This handout follows one antibody Fv, a paired heavy and light chain, as it is altered step by step against 50S ribosomal protein L29 from Acidobacteriota. The target sequence may be one domain of the full protein. Every structure and every outcome here is a model's prediction, not a laboratory result. Residues are numbered sequentially along each chain shown, not by an antibody scheme.

Target, L29: MAFMGGSAYAMANSLTDGYILPSPVNLKRLTTEELRELQFEVEKLLRDLRGIIPDQADSLALQKRNQRLMRLQQALSVIASFASLRARGRA
Starting design, heavy chain then light chain: VH: EVQLVESGGGLVQPGGSLRLSCAASGYTFSSYTMNWVRQAPGKGLEWVGDISPGDGSTNYNQNFKDRFTISRDKSKNTAYLQMNSLRAEDTAVYYCAREDDIDGYTGALDYWGQGTLVTVSS VL: DIQMTQSPSSLSASVGDRVTITCRASESLSFHGFIDLNWFQQKPGKAPKLLIYSASSLQSGVPSRFSGSGSGTDFTLTISSLQPEDFATYYCHQVLLLPYAFGQGTKVEIK

In its predicted pose, the starting design sits across a loop and two helical stretches of L29. The light chain supplies most of the greasy contact. F31 in CDR-L1 nestles among target P24, V78, S81, F82 and L85, and next to it H32 touches S77, V78 and S81 and hydrogen-bonds to S81. F34 rests on S23 and P24. In CDR-L3, L96 meets P24 and L85, L97 meets F82 and L85, and both L98 and Y100 lie against K28, with Y100 adding a hydrogen bond. The heavy chain contributes less: D55 hydrogen-bonds to the backbone of M1 and A2, D101 touches V25, and Y105 touches L21.

Each variant below is compared with the incumbent, the best design so far. Try answering each question before reading on.

### Light F34Y

Any predicted binding penalty from swapping light F34 to tyrosine in CDR-L1?

Prediction: None, and no bonus either. The incumbent stays as it is.

F34 touches target S23 and P24. Y34 keeps both, adds P22, and hydrogen-bonds to the backbone of P22. The two rings are nearly the same size, so the extra polar contact probably just offsets the cost of burying a hydroxyl.

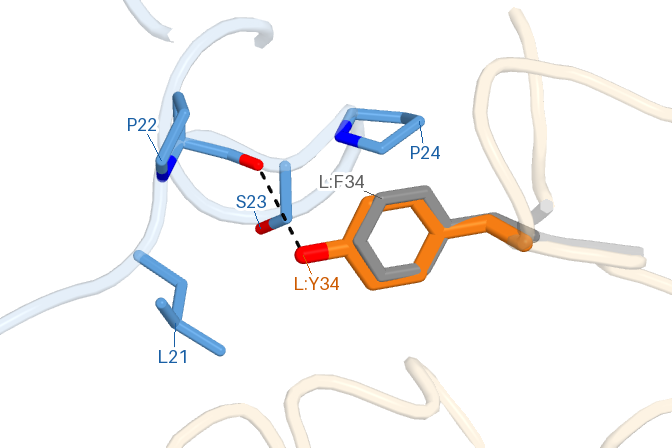
Light F34Y beside target L21, P22, S23 and P24, with the old side chain gray, the new one orange and the target's residues blue. Only one of the repeated predictions is pictured each time, with dashes for its possible hydrogen bonds; a bond that most other predictions lack is treated as absent in the text.

### Heavy S57D with light Y100H

What are heavy S57D, in CDR-H2, and light Y100H, in CDR-L3, likely to do to binding as a pair?

Prediction: Likely nothing. Neither swap is carried forward.

Heavy S57 has no steady target contact. D57 touches A2 and pairs with R29 through both a salt bridge and a backbone hydrogen bond. On the light chain, Y100 gives up its contact and hydrogen bond with K28, and H100 finds no replacement. One plausible reading is that a gain at R29 cancels a loss at K28, but the pair cannot show what either swap does alone.

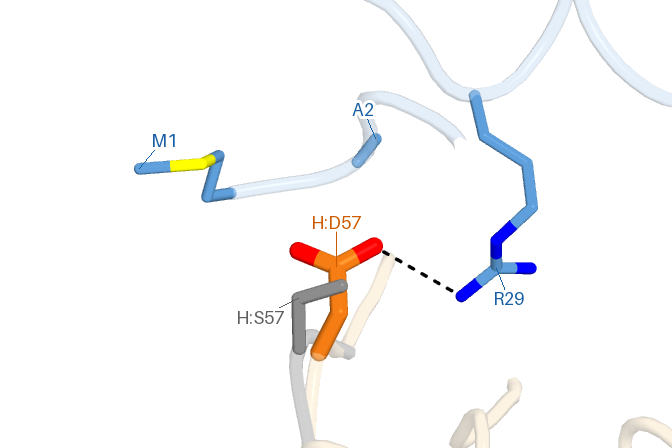
Heavy S57D beside target M1, A2 and R29.

### Heavy G104N

Sort heavy G104N, in CDR-H3, into one of three bins: predicted stronger binder, weaker binder, or no change.

Prediction: Stronger binder. N104 joins the incumbent.

The contacts do not explain this directly, because neither G104 nor N104 steadily touches the target. What changes is the pose. Heavy S31 gains a backbone hydrogen bond to R29, D55 reaches T31 and D101 reaches R29, while light L96 loses L85, L97 loses F82 and Y100 loses its hydrogen bond to K28. Perhaps the swap acts through the shape of the loop, since glycine is unusually flexible and asparagine less so.

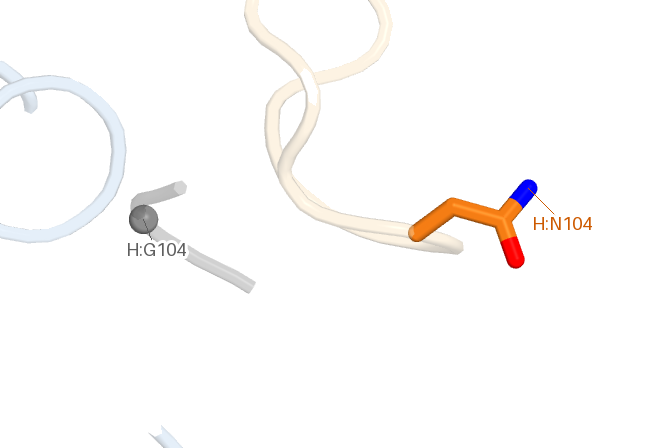
Heavy G104N, with the old binder laid onto the new pose and no target residue close enough to be drawn.

### Light F34Y with light D36L

With respect to L29, is the variant carrying light F34Y and light D36L, both in CDR-L1, predicted to bind more tightly than the incumbent?

Prediction: Yes, it binds more tightly. Both swaps are carried forward.

Y34 again hydrogen-bonds to the backbone of P22 and touches P22, S23 and P24. D36 makes only glancing contact with P24 and V25, whereas L36 settles against P24. Elsewhere, heavy D50 gains a salt bridge with K28. F34Y made no difference by itself on the earlier incumbent, which points toward D36L, though the background has changed since. A greasy leucine plausibly suits a proline better than a charged aspartate does.

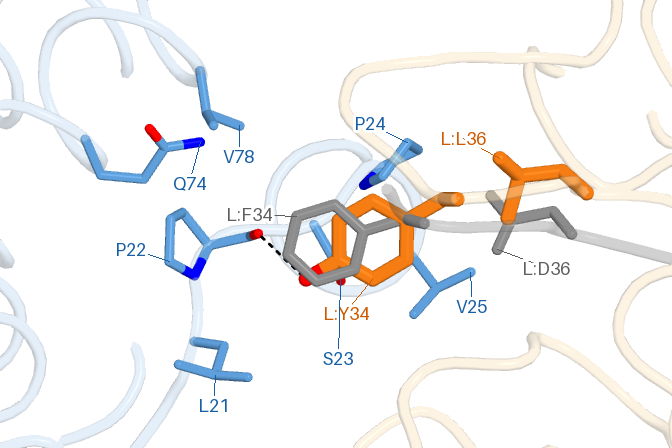
Light F34Y and D36L beside target residues including P22, S23, P24 and V25.

### Heavy D101E with light F31R and L97I

Would you expect heavy D101E, in CDR-H3, together with light F31R, in CDR-L1, and light L97I, in CDR-L3, to help this binder engage the target?

Prediction: No, it should hinder engagement severely. The incumbent stands.

The model cannot settle on a reliable pose for this variant, so there are no new contacts to read. In the incumbent, D101 touches V25 and forms a salt bridge with R29, F31 fills the space among P24, V78, S81, F82 and L85, and L97 touches F82, L85 and R86. Putting a positive charge in F31's mostly greasy surroundings is a likely source of trouble, but the three swaps cannot be separated.

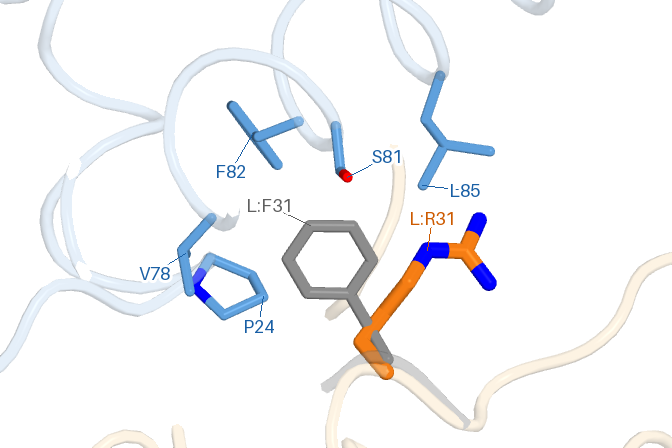
Light F31R laid onto the earlier design's pose, beside target P24, V78, S81, F82 and L85.

### Light L97Q

Any predicted binding penalty from light L97Q in CDR-L3?

Prediction: Yes, a penalty. L97 stays.

L97 touches target F82, L85 and R86. Q97 keeps L85, drops the other two and picks up R90. The heavy chain adjusts as well: S31 and D101 gain contact with R29 and Y105 gains M4, but D50 loses its salt bridge with K28, D101 loses V25 and Y105 loses its hydrogen bond to the backbone of L21. Polar glutamine is probably a poorer partner than leucine for F82 and L85.

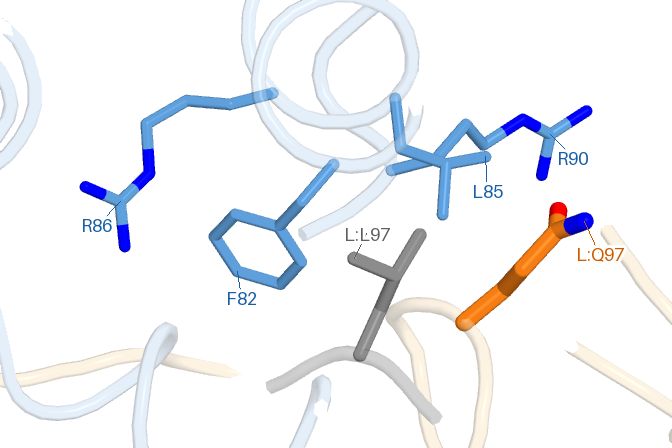
Light L97Q beside target F82, L85, R86 and R90.

### Light L96R

What is light L96R, in CDR-L3, likely to do to binding?

Prediction: Likely diminish it. L96 is kept.

L96 rests on P24 and L85. R96 leaves both and comes only marginally near R90. Light F31 also loses V78, and on the heavy chain D101 loses V25 while Y105 trades L21 for M4. The likely reason is charge: arginine cannot replace leucine's greasy contact, and its nearest neighbor here is another arginine.

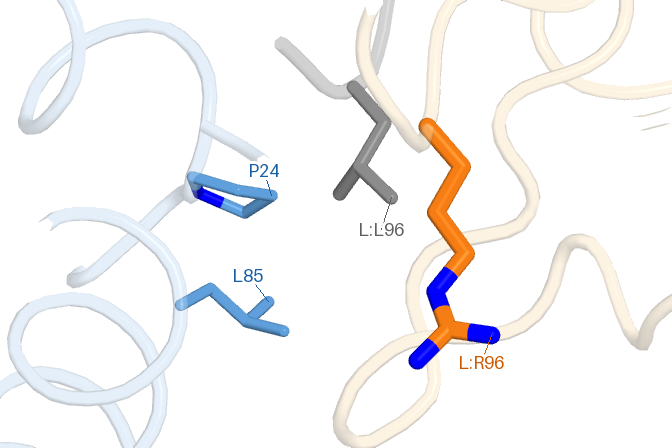
Light L96R beside target P24 and L85.

### Heavy G107E

Sort heavy G107E, in CDR-H3, into one of three bins: predicted stronger binder, weaker binder, or no change.

Prediction: Weaker binder, by a large margin. G107 remains.

On paper the new residue looks busy. G107 only grazes V25, while E107 rests on it, hydrogen-bonds to its backbone and forms a salt bridge with K28. The light chain gains too, with backbone hydrogen bonds from D1 to G89 and from V95 to K28. However, heavy D50 and E99 both lose their salt bridges with K28, E99 turning to R29 instead, and D101 loses V25. The new acid may simply displace acids that already served K28, though that hardly accounts for so large a drop.

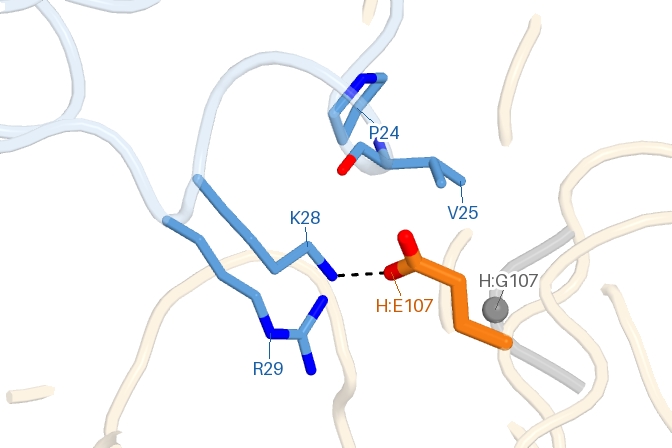
Heavy G107E beside target P24, V25, K28 and R29.

### Heavy Y105F with light F31S

With respect to L29, is the variant carrying heavy Y105F, in CDR-H3, and light F31S, in CDR-L1, predicted to bind more tightly than the incumbent?

Prediction: No; binding is much weaker. Neither swap is kept.

F105 still touches L21, adds I20 and N26, and makes a backbone hydrogen bond to S23. Without the hydroxyl, it loses the side-chain hydrogen bond to the backbone of L21. S31 retains only a faint contact with P24, giving up V78, S81, F82 and L85. Serine is probably too small and polar to fill the space of phenylalanine, but the pair leaves the blame undivided.

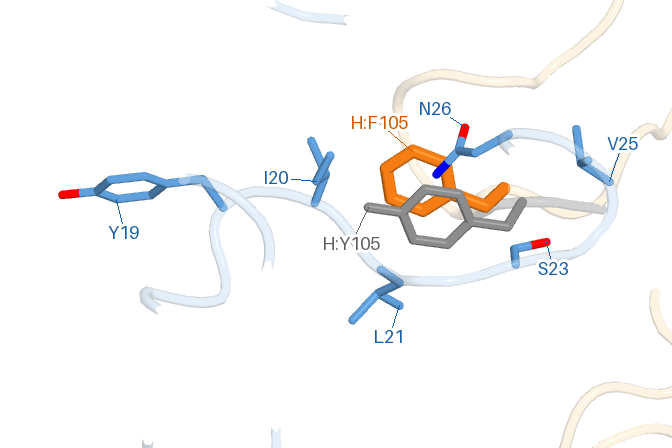
Heavy Y105F beside target residues including I20, L21, S23 and N26.

### Heavy G107L

Would you expect heavy G107L, in CDR-H3, to help this binder engage the target?

Prediction: No, it should hinder engagement. Glycine stays at 107.

L107 gains real contact with P24, V25 and K28, but the pose shifts around it. Heavy Y105 loses both its packing and its hydrogen bond at L21, and light L96 loses P24. Heavy N59 does pick up a hydrogen bond to R90, and E99 rests on K28. The likely problem is size: a bulky side chain may push the neighboring loops out of place.

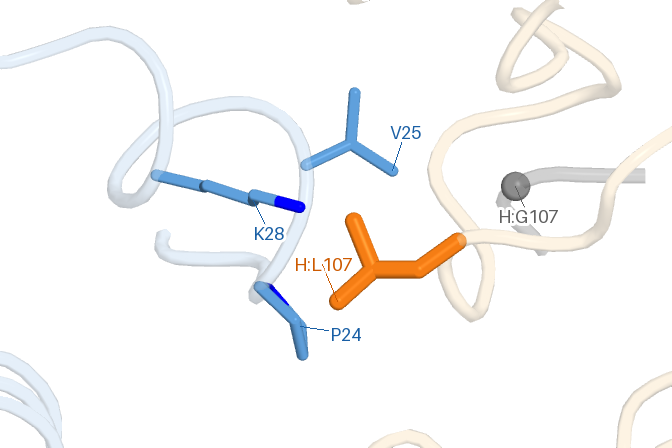
Heavy G107L beside target P24, V25 and K28.

### Heavy S57Y with light F31I and H32I

Any predicted binding penalty from combining heavy S57Y, in CDR-H2, with light F31I and H32I, in CDR-L1?

Prediction: Yes, a heavy penalty. All three swaps are dropped.

Y57 gains contact with A2 and R29 and hydrogen-bonds to the backbone of R29. On the light side, I31 keeps P24, S81 and F82 but loses V78 and L85, while I32 keeps only S77 and loses the hydrogen bond to S81. Isoleucine is greasy but smaller than phenylalanine and cannot hydrogen-bond through its side chain as histidine can, which may explain part of the drop. The three effects remain tangled.

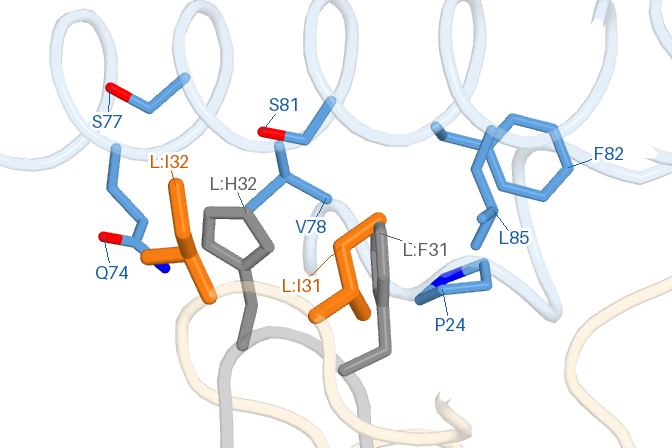
Light F31I and H32I beside target residues including P24, S77, V78, S81, F82 and L85.

### Heavy G107Y with light H32S

What are heavy G107Y, in CDR-H3, and light H32S, in CDR-L1, likely to do to binding together?

Prediction: Likely diminish it, and greatly. The incumbent is unchanged.

Again the modelled pose is too uncertain to interpret, so only the old contacts can guide us. G107 lies at the edge of V25, and H32 touches S77, V78 and S81 and hydrogen-bonds to S81. Tyrosine adds bulk at 107 and serine removes it at 32; either could plausibly hurt, and nothing here tells them apart.

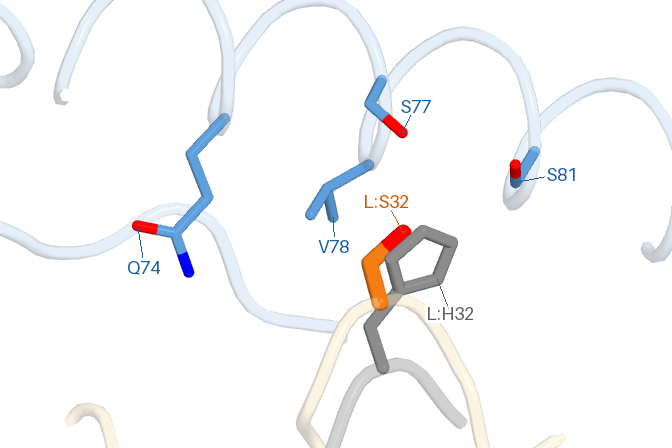
Light H32S beside target S77, V78 and S81, with Q74 nearby.

### Heavy Y105N

Sort heavy Y105N, in CDR-H3, into one of three bins: predicted stronger binder, weaker binder, or no change.

Prediction: Weaker binder. Y105 stays.

N105 preserves the hydrogen bond to the backbone of L21 and the contact with S23, and even adds a hydrogen bond to N26. What it loses is the packing on L21, and D101 also lets go of V25. The aromatic ring itself therefore seems to matter, since asparagine keeps the polar contact but not the bulk.

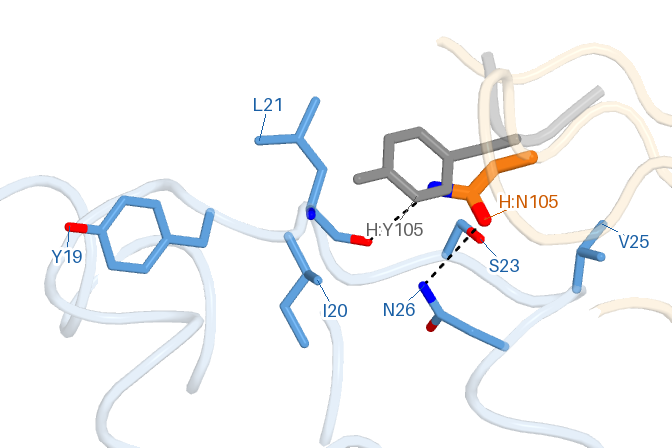
Heavy Y105N beside target residues including L21, S23 and N26.

### Heavy D55N, E99R and D101P

With respect to L29, is the variant carrying heavy D55N, in CDR-H2, with heavy E99R and D101P, in CDR-H3, predicted to bind more tightly than the incumbent?

Prediction: No; binding is far weaker. None of the three is carried forward.

The pose shifts. N55 trades its hydrogen bond to the backbone of A2 for ones to the backbone of R29 and to E34. R99 has no steady contact where E99 held a salt bridge with K28, and P101 only skims V25, N26 and R29 after losing D101's salt bridge with R29. Heavy D50 loses K28 too. Replacing acids beside a positively charged patch is the likely theme, although no single swap can be blamed.

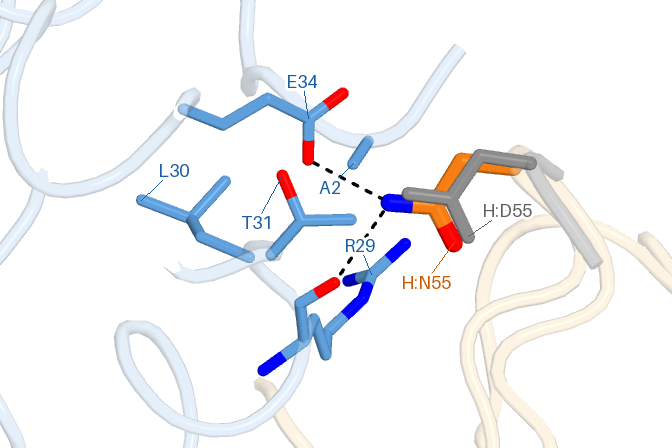
Heavy D55N beside target residues including A2, R29 and E34, with the old binder laid onto the new pose.

### Heavy N59V and D103Y with light Y100W

Would you expect heavy N59V, in CDR-H2, heavy D103Y, in CDR-H3, and light Y100W, in CDR-L3, to help this binder engage the target?

Prediction: Yes, it should help. All three swaps join the incumbent.

N59 and D103 have no steady target contact beforehand. V59 now rests on R29, and Y103 reaches M4 and I20. W100 keeps the packing on K28 but gives up the hydrogen bond, and D101 loses V25. The added greasy and aromatic surface is a reasonable explanation, with the credit shared among the three.

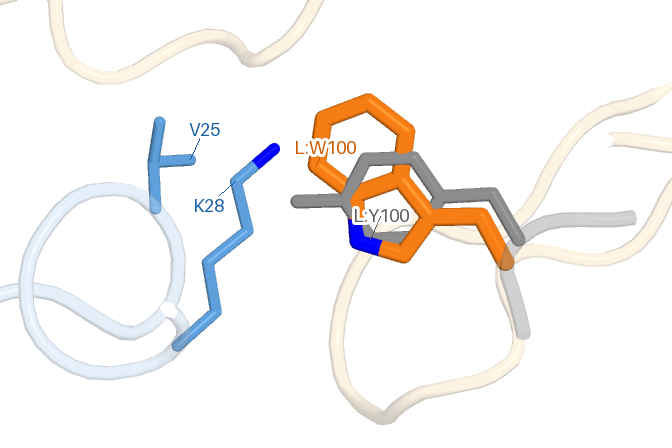
Light Y100W beside target V25 and K28.

### Heavy S52F and Y103A with light W100S

Any predicted binding penalty from heavy S52F, in CDR-H2, heavy Y103A, in CDR-H3, and light W100S, in CDR-L3?

Prediction: Yes, a penalty. The incumbent keeps all three of its residues.

F52 does no more than S52 did, which is to brush R29. A103 loses M4 and I20, and S100 loses K28. Light L98 gains R29, but heavy D50 loses its salt bridge with K28 and light H32 loses S77. Two large aromatic side chains become small ones, a likely cause of the drop, though the swaps are not tested separately.

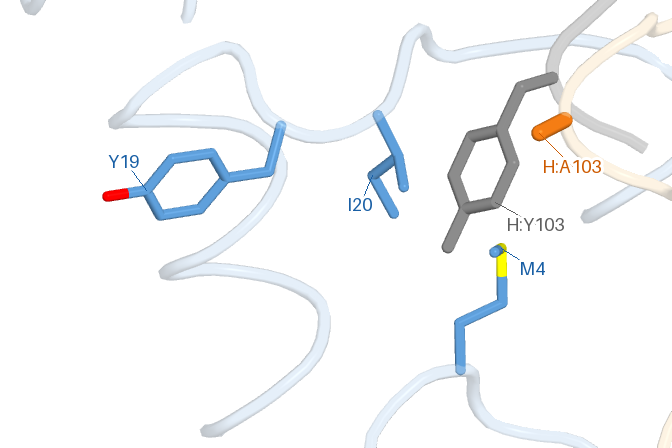
Heavy Y103A beside target M4, Y19 and I20.

### Light Y34F

What is light Y34F, in CDR-L1, likely to do to binding?

Prediction: Likely nothing. Y34 stays in the incumbent.

F34 loses the hydrogen bond to the backbone of P22 and the packing on P22, keeps S23 and P24, and gains L21. As in the opposite swap on the starting design, one contact seems to pay for the other: the aromatic ring is what the two residues share.

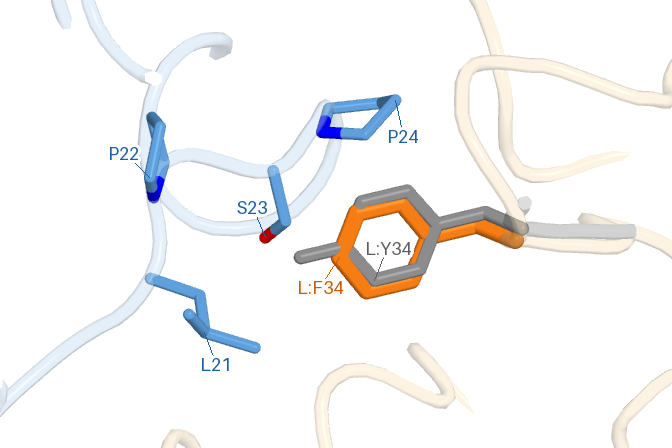
Light Y34F beside target L21, P22, S23 and P24.

### The final design

The overall best is the variant that brought in heavy N59V, heavy D103Y and light Y100W. It also carries heavy G104N, light F34Y and light D36L, and it is predicted to bind far better than the starting design. Whether it binds in reality is unknown.

Final design, heavy chain then light chain: VH: EVQLVESGGGLVQPGGSLRLSCAASGYTFSSYTMNWVRQAPGKGLEWVGDISPGDGSTVYNQNFKDRFTISRDKSKNTAYLQMNSLRAEDTAVYYCAREDDIYNYTGALDYWGQGTLVTVSS VL: DIQMTQSPSSLSASVGDRVTITCRASESLSFHGYILLNWFQQKPGKAPKLLIYSASSLQSGVPSRFSGSGSGTDFTLTISSLQPEDFATYYCHQVLLLPWAFGQGTKVEIK

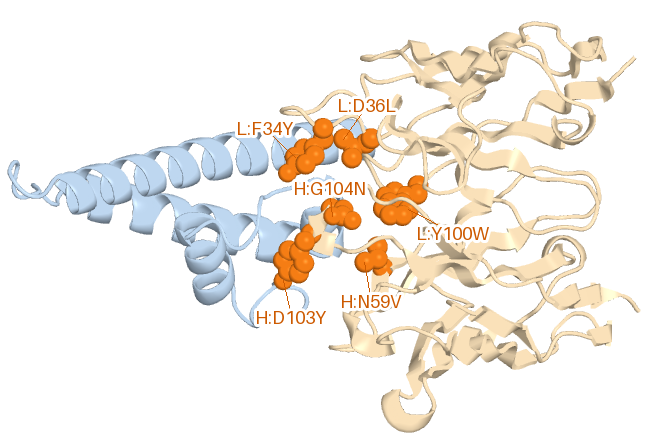
The whole final complex, with the target pale blue, the binder pale orange and the side chains that differ from the start shown as orange spheres.

### What this target wants from a binder

The predictions favor a greasy light-chain core against P24, V78, F82 and L85 of L29. Leucine suits light 96 and 97: arginine at 96 and glutamine at 97 each weaken predicted binding alone. Phenylalanine looks best at light 31, where arginine, serine and isoleucine all accompany large drops, but always alongside other swaps. Histidine at light 32 carries the same caveat. Light 34 accepts phenylalanine or tyrosine equally, so leucine at 36 is the likelier source of the gain they shared.

On the heavy chain, the predictions favor tyrosine at 105, for its ring as well as its hydrogen bond, and acids at 50 and 99 facing K28 and R29. Support for the acid at 99 comes only from a triple swap. Asparagine at 104 helps without touching the target. Valine at 59 and tyrosine at 103, with tryptophan at light 100, help as a group; their separate shares are unknown.

Avoid side chains at heavy 107, where glutamate and leucine each hurt alone despite gaining contacts. Avoid positive charge in the greasy core or facing K28 and R29. Above all, don't simply count new contacts: a swap can gain several and still be predicted to weaken the whole.